A helical minibinder against a hexapeptide transferase family protein

The surface covered by the binder lies mainly along a helix near the N-terminus of the target, a hexapeptide transferase family protein from the Erythrobacter/Porphyrobacter group. Nonpolar side chains on this helix are interspersed with arginines, and an adjoining loop offers exposed backbone groups. The binder is a 73-residue protein with three helices.

Target sequence: MLIAIRKRLYLAFAAIRRQYLRSVWGMDIGKGVLISGKAFLDYTHPKGIHIGDHTIITPGARIFAHDFVGAHHDDTRIGKCCFIGANVVVTAGVTIGDHCVIAAGSIVNGHVPDRSMVAGNPARIVKTGINTGHHGRMVAWAEGRIDEPAQTLHGTTAPKPLNGPQHTQTSD

Starting binder sequence: DDDEELLEEFLELFEEHEDVFREFFERFIENDGDPDEPVREFLKKLGKESKNPRRMLEVMGMFAEKFMFFEDI

Predicted structure:
């Protein structure tokens, strides 16, 4: 009883916070998104924050949508059903696809394809073809593959020649 | 200090609109679905009753942020 009531109350506050972020700040926050109170969202360019349905942003994660050094505002996109691990940094202009797992402590400075697990600073793809449900939970263990070992992620600001599995969509 | 002021504002909303909060809590506890629609309806009802609906939403949102901070692992 008490544990179930705490969980429902937590979900209510999470929904209140989503509505606040949408209505007051104009952030694009999907349904069922959970964002730790210890996470940082970039209030300098809040309309550049896009988080897809049922993604979780865990404590200490920092999601940027402005590049102070480059003096640019960018759209930073995180897809649905992702797990953004503790203390992850997502730099401005990054697109993270659907069903991704970003390991704790990772620095994501390039685009992450759908169904990818990435880790490290800078983050690299460590598995592909993963399958996740709500909040990035592995729903059924898909056989993971390391298709691009020791590769840097490709970003919207990546140097011109860096295009990989549809990395060629990165404009230079 | 700022947290004390925020808590006081939240408690004022709760006391002023106790019936709205009670109705939401009672219905929400029995519902296993996604809370987004019930919460949107709840905030809309609070806004209609509030003298300053924007400040009400800010207080609710900022308080929710603090609550989720204490509940995170």
């Amino acid at each position: 009883m008490l544990i179930a009531i705490r969980k429902r109350l937590y979900l209510a506050f999470a929904a209140i916070r989503r509505q606040y972020l949408r209505s007051v700040w104009g952030m694009d926050i999907g349904k069922g998104v959970l964002i730790s109170g210890k996470a940082f969202l970039d209030y300098t360019h809040p309309k550049g924050i896009h988080i897809g349905d049922h993604t979780i942003i865990t404590p200490g994660a920092r999601i940027f949508a402005h590049d102070f050094v480059g003096a640019h505002h960018d759209d930073t996109r995180i897809g649905k059903c992702c797990f953004i691990g503790a203390n992850v940094v997502v730099t401005a202009g990054v697109t993270i696809g659907d069903h991704c797992v970003i390991a704790a402590g990772s620095i994501v400075n390039g685009h992450v394809p759908d169904r990818s697990m990435v880790a490290g600073n800078p983050a690299r793809i460590v598995k592909t073809g993963i399958n996740t449900g709500h909040h990035g939970r592995m729903v059924a263990w898909a056989e993971g593959r390391i298709d691009e070992p020791a590769q840097t992620l490709h970003g919207t600001t990546a140097p011109k020649p860096l295009n990989g599995p549809q990395h060629t969509q990165t404009s230079d | 200090d700022d947290d004390e002021e925020l808590l006081e504002e939240f408690l004022e909303l709760f006391e002023e609109h106790e019936d709205v909060f009670r109705e939401f809590f009672e219905r929400f506890i029995e519902n296993d679905g996604d809370p987004d629609e019930p919460v949107r309806e709840f905030l809309k009802k609070l806004g209609k009753e509030s003298k300053n609906p924007r400040r009400m939403l800010e207080v609710m949102g900022m308080f929710a942020e603090k609550f989720m901070f204490f509940e995170d692992i």

At the outset, the binder's first helix lies against target I5, R8 and A12, its second against A15, I16 and Q19, and its third along a stretch from Y10 to V24. All structures here are computed, and the effect of each mutation is inferred from the modelled interface rather than measured. Each step is compared with the template, the best design up to that point.

The first step is D72E, and its predicted effect is positive. Near the end of the binder's third helix, aspartate has no stable contact with the target. Glutamate carries the same charge one methylene farther out, where it rests against target S36 and hydrogen bonds to that residue and to the backbone of G37. The added reach plausibly brings the loop within range. This design becomes the template.

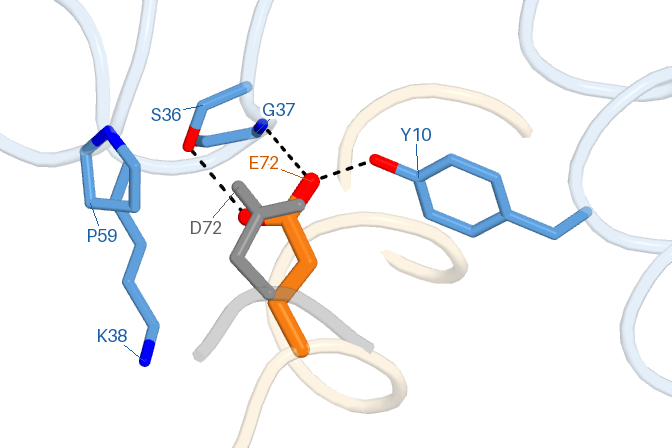
D72E near target Y10, S36, G37, K38 and P59, with the old side chain in gray, the new one in orange and target residues in blue. Dashes in these pictures mark polar contacts in a single prediction; only those that persist from model to model count as bonds in the text.

Reversing the charge at the same position with E72K leaves predicted binding about the same. Lysine keeps none of glutamate's contacts with target S36 and G37, so those hydrogen bonds cannot be the whole explanation of the previous gain. Both side chains are longer than aspartate, which may matter, but the contacts do not settle the question. The template keeps E72.

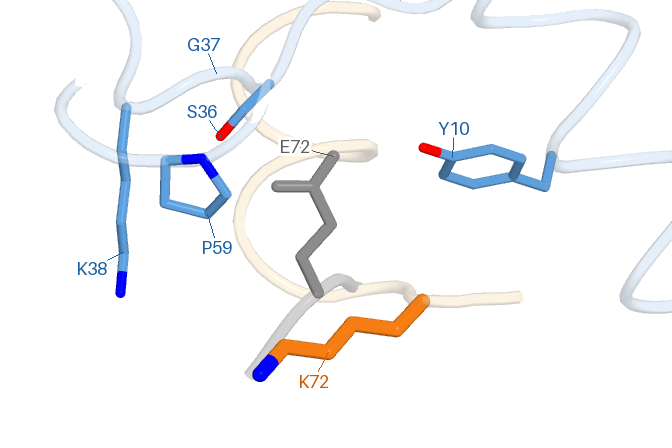
E72K beside target Y10, S36, G37, K38 and P59.

With F69R and I73Q together, the design is expected to be a stronger binder. The phenylalanine in the third helix lies against target G37 and K38. Arginine preserves this packing and adds a hydrogen bond to the G37 backbone, suggesting that a polar group suits the loop. At the binder's C-terminus, glutamine grazes target K38, where isoleucine had no lasting contact. Elsewhere, binder D36 loses its salt bridge to target R22. The gain cannot be assigned to either mutation alone, and both enter the template.

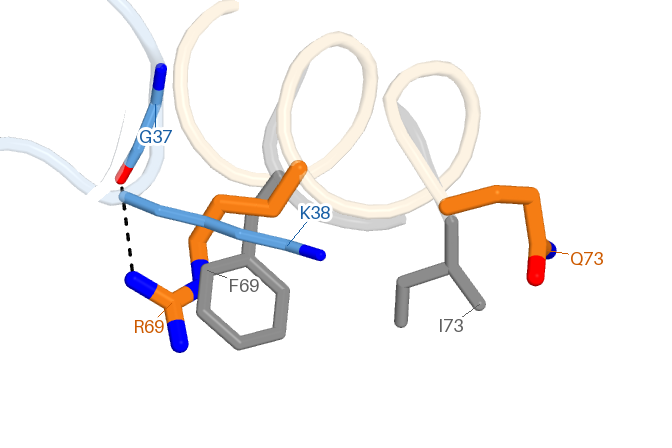
F69R and I73Q with target G37 and K38.

The next step, F28Q in the first helix, has a neutral predicted effect. Phenylalanine packs against target R8 and A12 and makes a backbone hydrogen bond to R8, while glutamine retains only the A12 contact. Binder F25 now meets target F13 and the salt bridge to target R22 returns, which may offset the loss. The ring appears dispensable, though the template is unchanged.

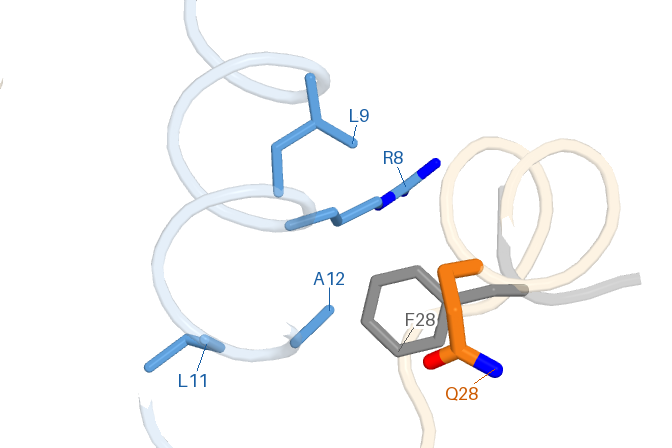
F28Q among target R8, L9, L11 and A12.

For E71M, the prediction is again little change. In the template, this third-helix glutamate forms a salt bridge with target R6 and leans on target Y10. Methionine gives up the charge but packs against both residues and makes a backbone hydrogen bond to R6, and the salt bridge to target R22 reappears. Nonpolar contact can apparently stand in for the ion pair here. The mutation is not kept.

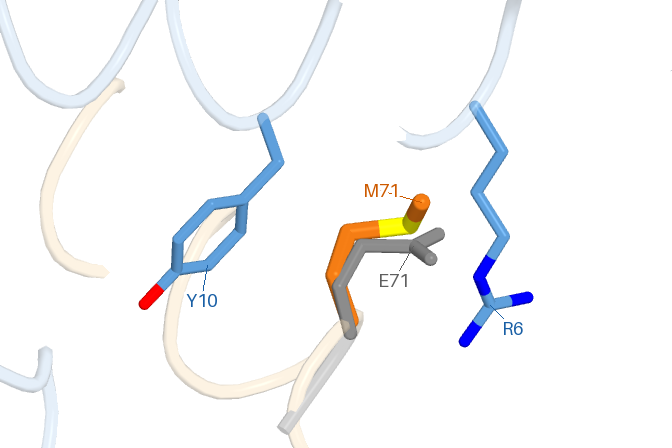
E71M next to target R6 and Y10.

Combining F42Y with E71D gives a design expected to be a weaker binder. In the second helix, F42 only brushes target I16, and tyrosine loses even that contact. Aspartate at binder position 71 keeps the salt bridge to target R6 and the packing on Y10, and adds packing and a backbone hydrogen bond with R6. The contacts offer no clear cause, and either the added hydroxyl or the shorter acid could be responsible. Both are discarded.

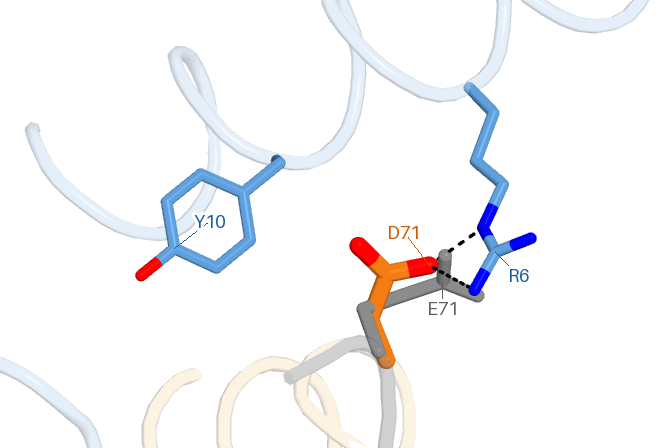
E71D with target R6 and Y10.

The predicted effect of V39A is strongly negative. Valine in the second helix sits against target A15 and I16. Alanine still touches both, and Q19 as well, but the whole binder shifts. Binder F28 loses its packing on target R8, P35 leaves target L11, and D36 loses its hydrogen bond to the target G32 backbone. New contacts elsewhere do not make up the difference. The branched valine probably fills a space that sets how the helices meet, and it stays in the template.

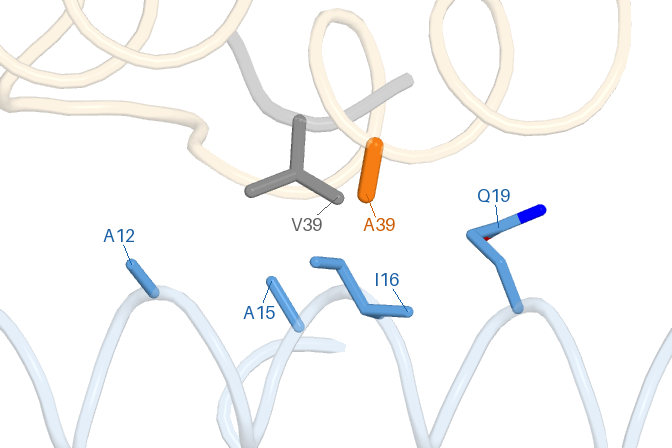
V39A facing target A12, A15, I16 and Q19.

A design carrying D36S and F67Y is expected to be a much weaker binder. Binder D36, in the second helix, pairs with target R18 and hydrogen bonds to the G32 backbone, and the short, neutral serine does neither. In the third helix, F67 lies against target L9 and F13, whereas tyrosine leaves them and makes a backbone hydrogen bond to target R6. The binder settles in a different position. The cost may come from the lost ion pair, from a hydroxyl added at a nonpolar contact, or from both. Neither mutation is retained.

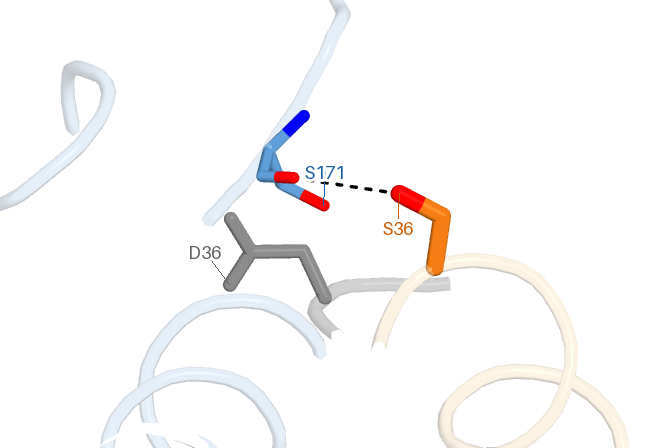
D36S with target S171, the old binder overlaid on the new pose.

M62R makes no appreciable difference to predicted binding. Methionine and arginine at this third-helix position both just reach target Y20. Such a peripheral site can evidently accept a charge without much cost or benefit, and the template keeps methionine.

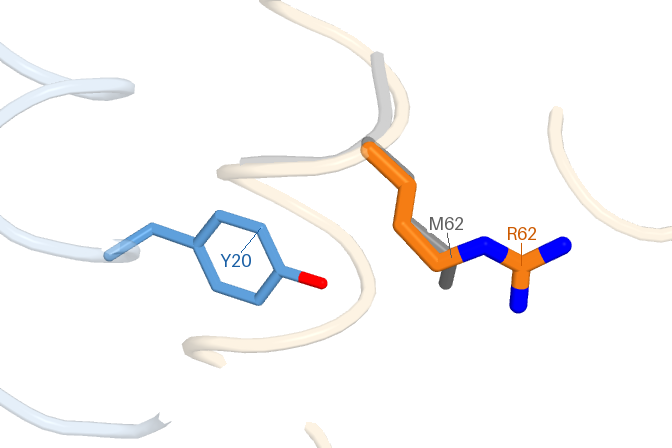
M62R near target Y20.

For L43D with L57F, the predicted effect is large and negative. Binder L43, in the second helix, covers target I16 and Q19, while aspartate keeps only Q19 and brings a charge close to a nonpolar patch. Binder L57, in the third helix, fits against target V24, but the bulkier phenylalanine only skims V24 and Y20. Both mutations loosen hydrophobic packing, a likely cause of the decline, although their shares are unknown. The leucines remain.

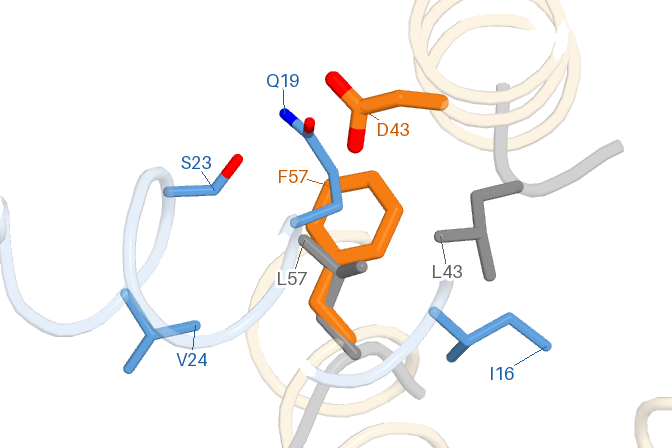
L43D and L57F with target I16, Q19, S23 and V24.

M60Y alone is expected to make a far weaker binder. Methionine in the third helix packs against target I16, and tyrosine makes only marginal contact there. A flexible thioether chain can mould itself around a branched isoleucine, as a rigid ring with a polar tip probably cannot. The template keeps M60.

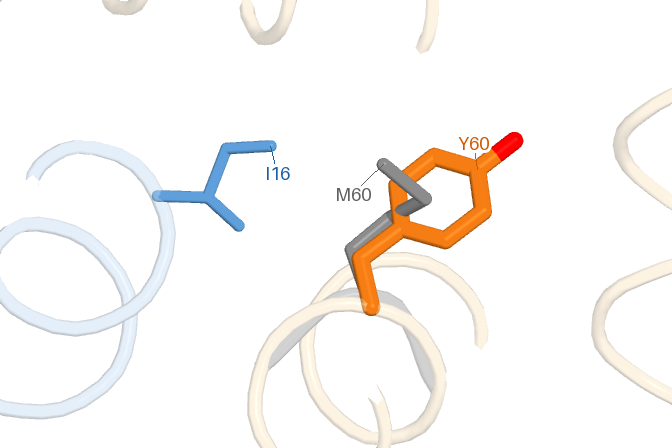
M60Y beside target I16.

Pairing D19G with E71M has a neutral predicted effect. Position 19, in the binder's first helix, makes no sustained target contact as either aspartate or glycine. M71 again exchanges the salt bridge to target R6 for packing and a backbone hydrogen bond. The outcome matches that of E71M alone, so the glycine seems tolerated despite its low helix propensity. Neither mutation is carried forward.

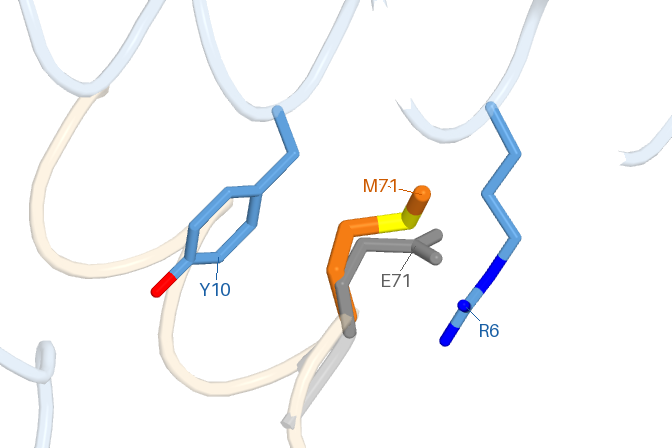
E71M against target R6 and Y10.

When F28L accompanies A64L, the predicted effect is strongly negative. L28 keeps the backbone hydrogen bond to target R8 and the contact with A12, but loses the packing on R8. Binder A64, in the third helix, nestles among target F13, I16 and R17. Leucine there loses R17 despite being larger, while binder F10 and F24 come away from target F13 and A12, respectively. This pattern suggests that extra bulk wedges the surfaces apart, though the step alone cannot separate the mutations. The template stands.

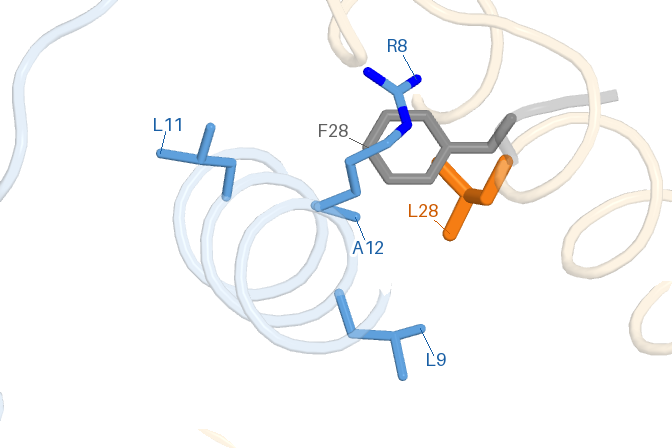
F28L with target R8, L9, L11 and A12.

R69Q together with E71M is expected to bind about as well as the template. Glutamine, like arginine, packs on target G37 and hydrogen bonds to its backbone, although it no longer touches K38. M71 meets target R6 and Y10 as before. A positive charge at binder position 69 thus seems unnecessary, and the shared hydrogen bond may be what counts. The template is left as it is.

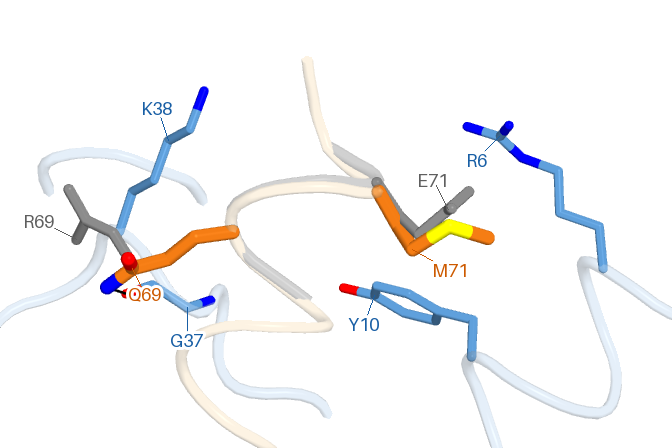
R69Q and E71M with target R6, Y10, G37 and K38.

On its own, F28L leaves predicted binding essentially unchanged. Leucine preserves phenylalanine's contacts with target R8 and A12 and also reaches L9, while binder P35 loses touch with target A15. This tolerance points to A64L, alone or through its combination with L28, as the source of the earlier large loss. F28 stays.

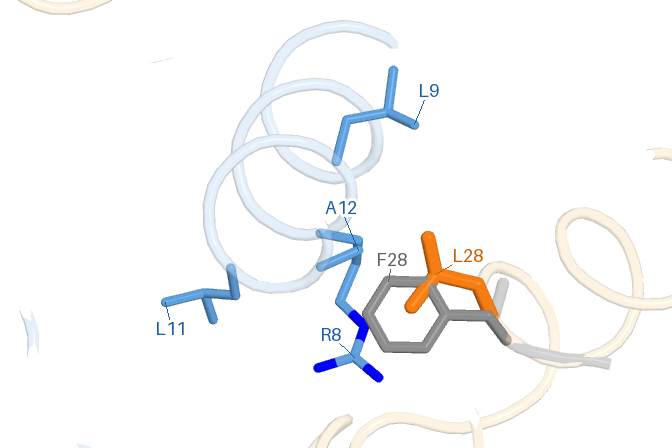
F28L alongside target R8, L9, L11 and A12.

The predicted effect of F10Y, in the binder's first helix, is neutral. Phenylalanine packs against target F13, and tyrosine touches it only lightly. That contact appears to contribute little, and the mutation is not adopted.

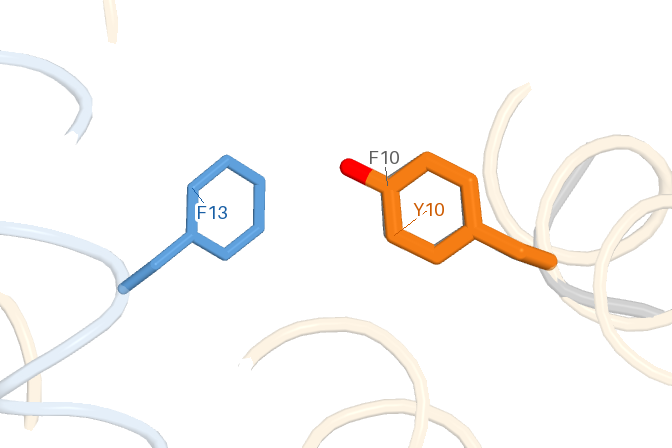
Binder mutation F10Y near target F13.

The best design overall is the template carrying D72E, F69R and I73Q. Its interface is modelled with confidence, and it is expected to be a much stronger binder than the starting design.

Final binder sequence: DDDEELLEEFLELFEEHEDVFREFFERFIENDGDPDEPVREFLKKLGKESKNPRRMLEVMGMFAEKFMRFEEQ

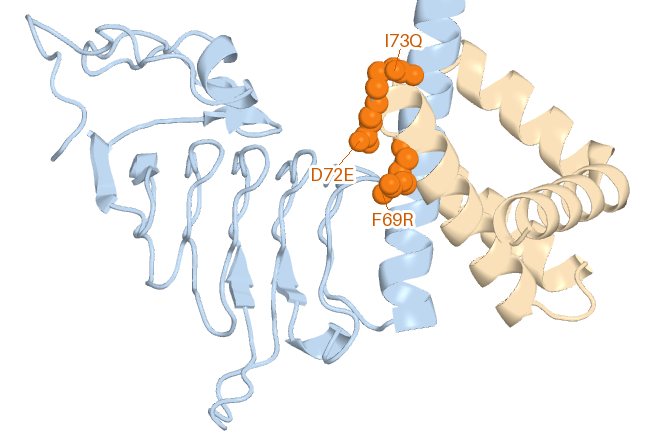
The final complex, with the target in pale blue, the binder in pale orange and the side chains that differ from the start as orange spheres.

Against this target, the predictions favor a closely fitted nonpolar core over F13, A15 and I16. The clearest requirements are binder V39 and M60, where shrinking the valine or replacing the methionine with tyrosine is very costly in the models. A small side chain at binder position 64 also appears important. Evidence from paired mutations supports keeping leucines at 43 and 57, phenylalanine at 67, and an acid at 36 opposite target R18. Added bulk, hydroxyls or charge in the core are best avoided.

At the target's S36 to K38 loop, the predictions favor long polar side chains from the binder's C-terminal end: glutamate or lysine over aspartate at 72, and arginine or glutamine at 69, with glutamine at 73. Binder positions 10, 19, 28 and 62 accept the substitutions tried, and 71 accepts methionine, all without predicted gain.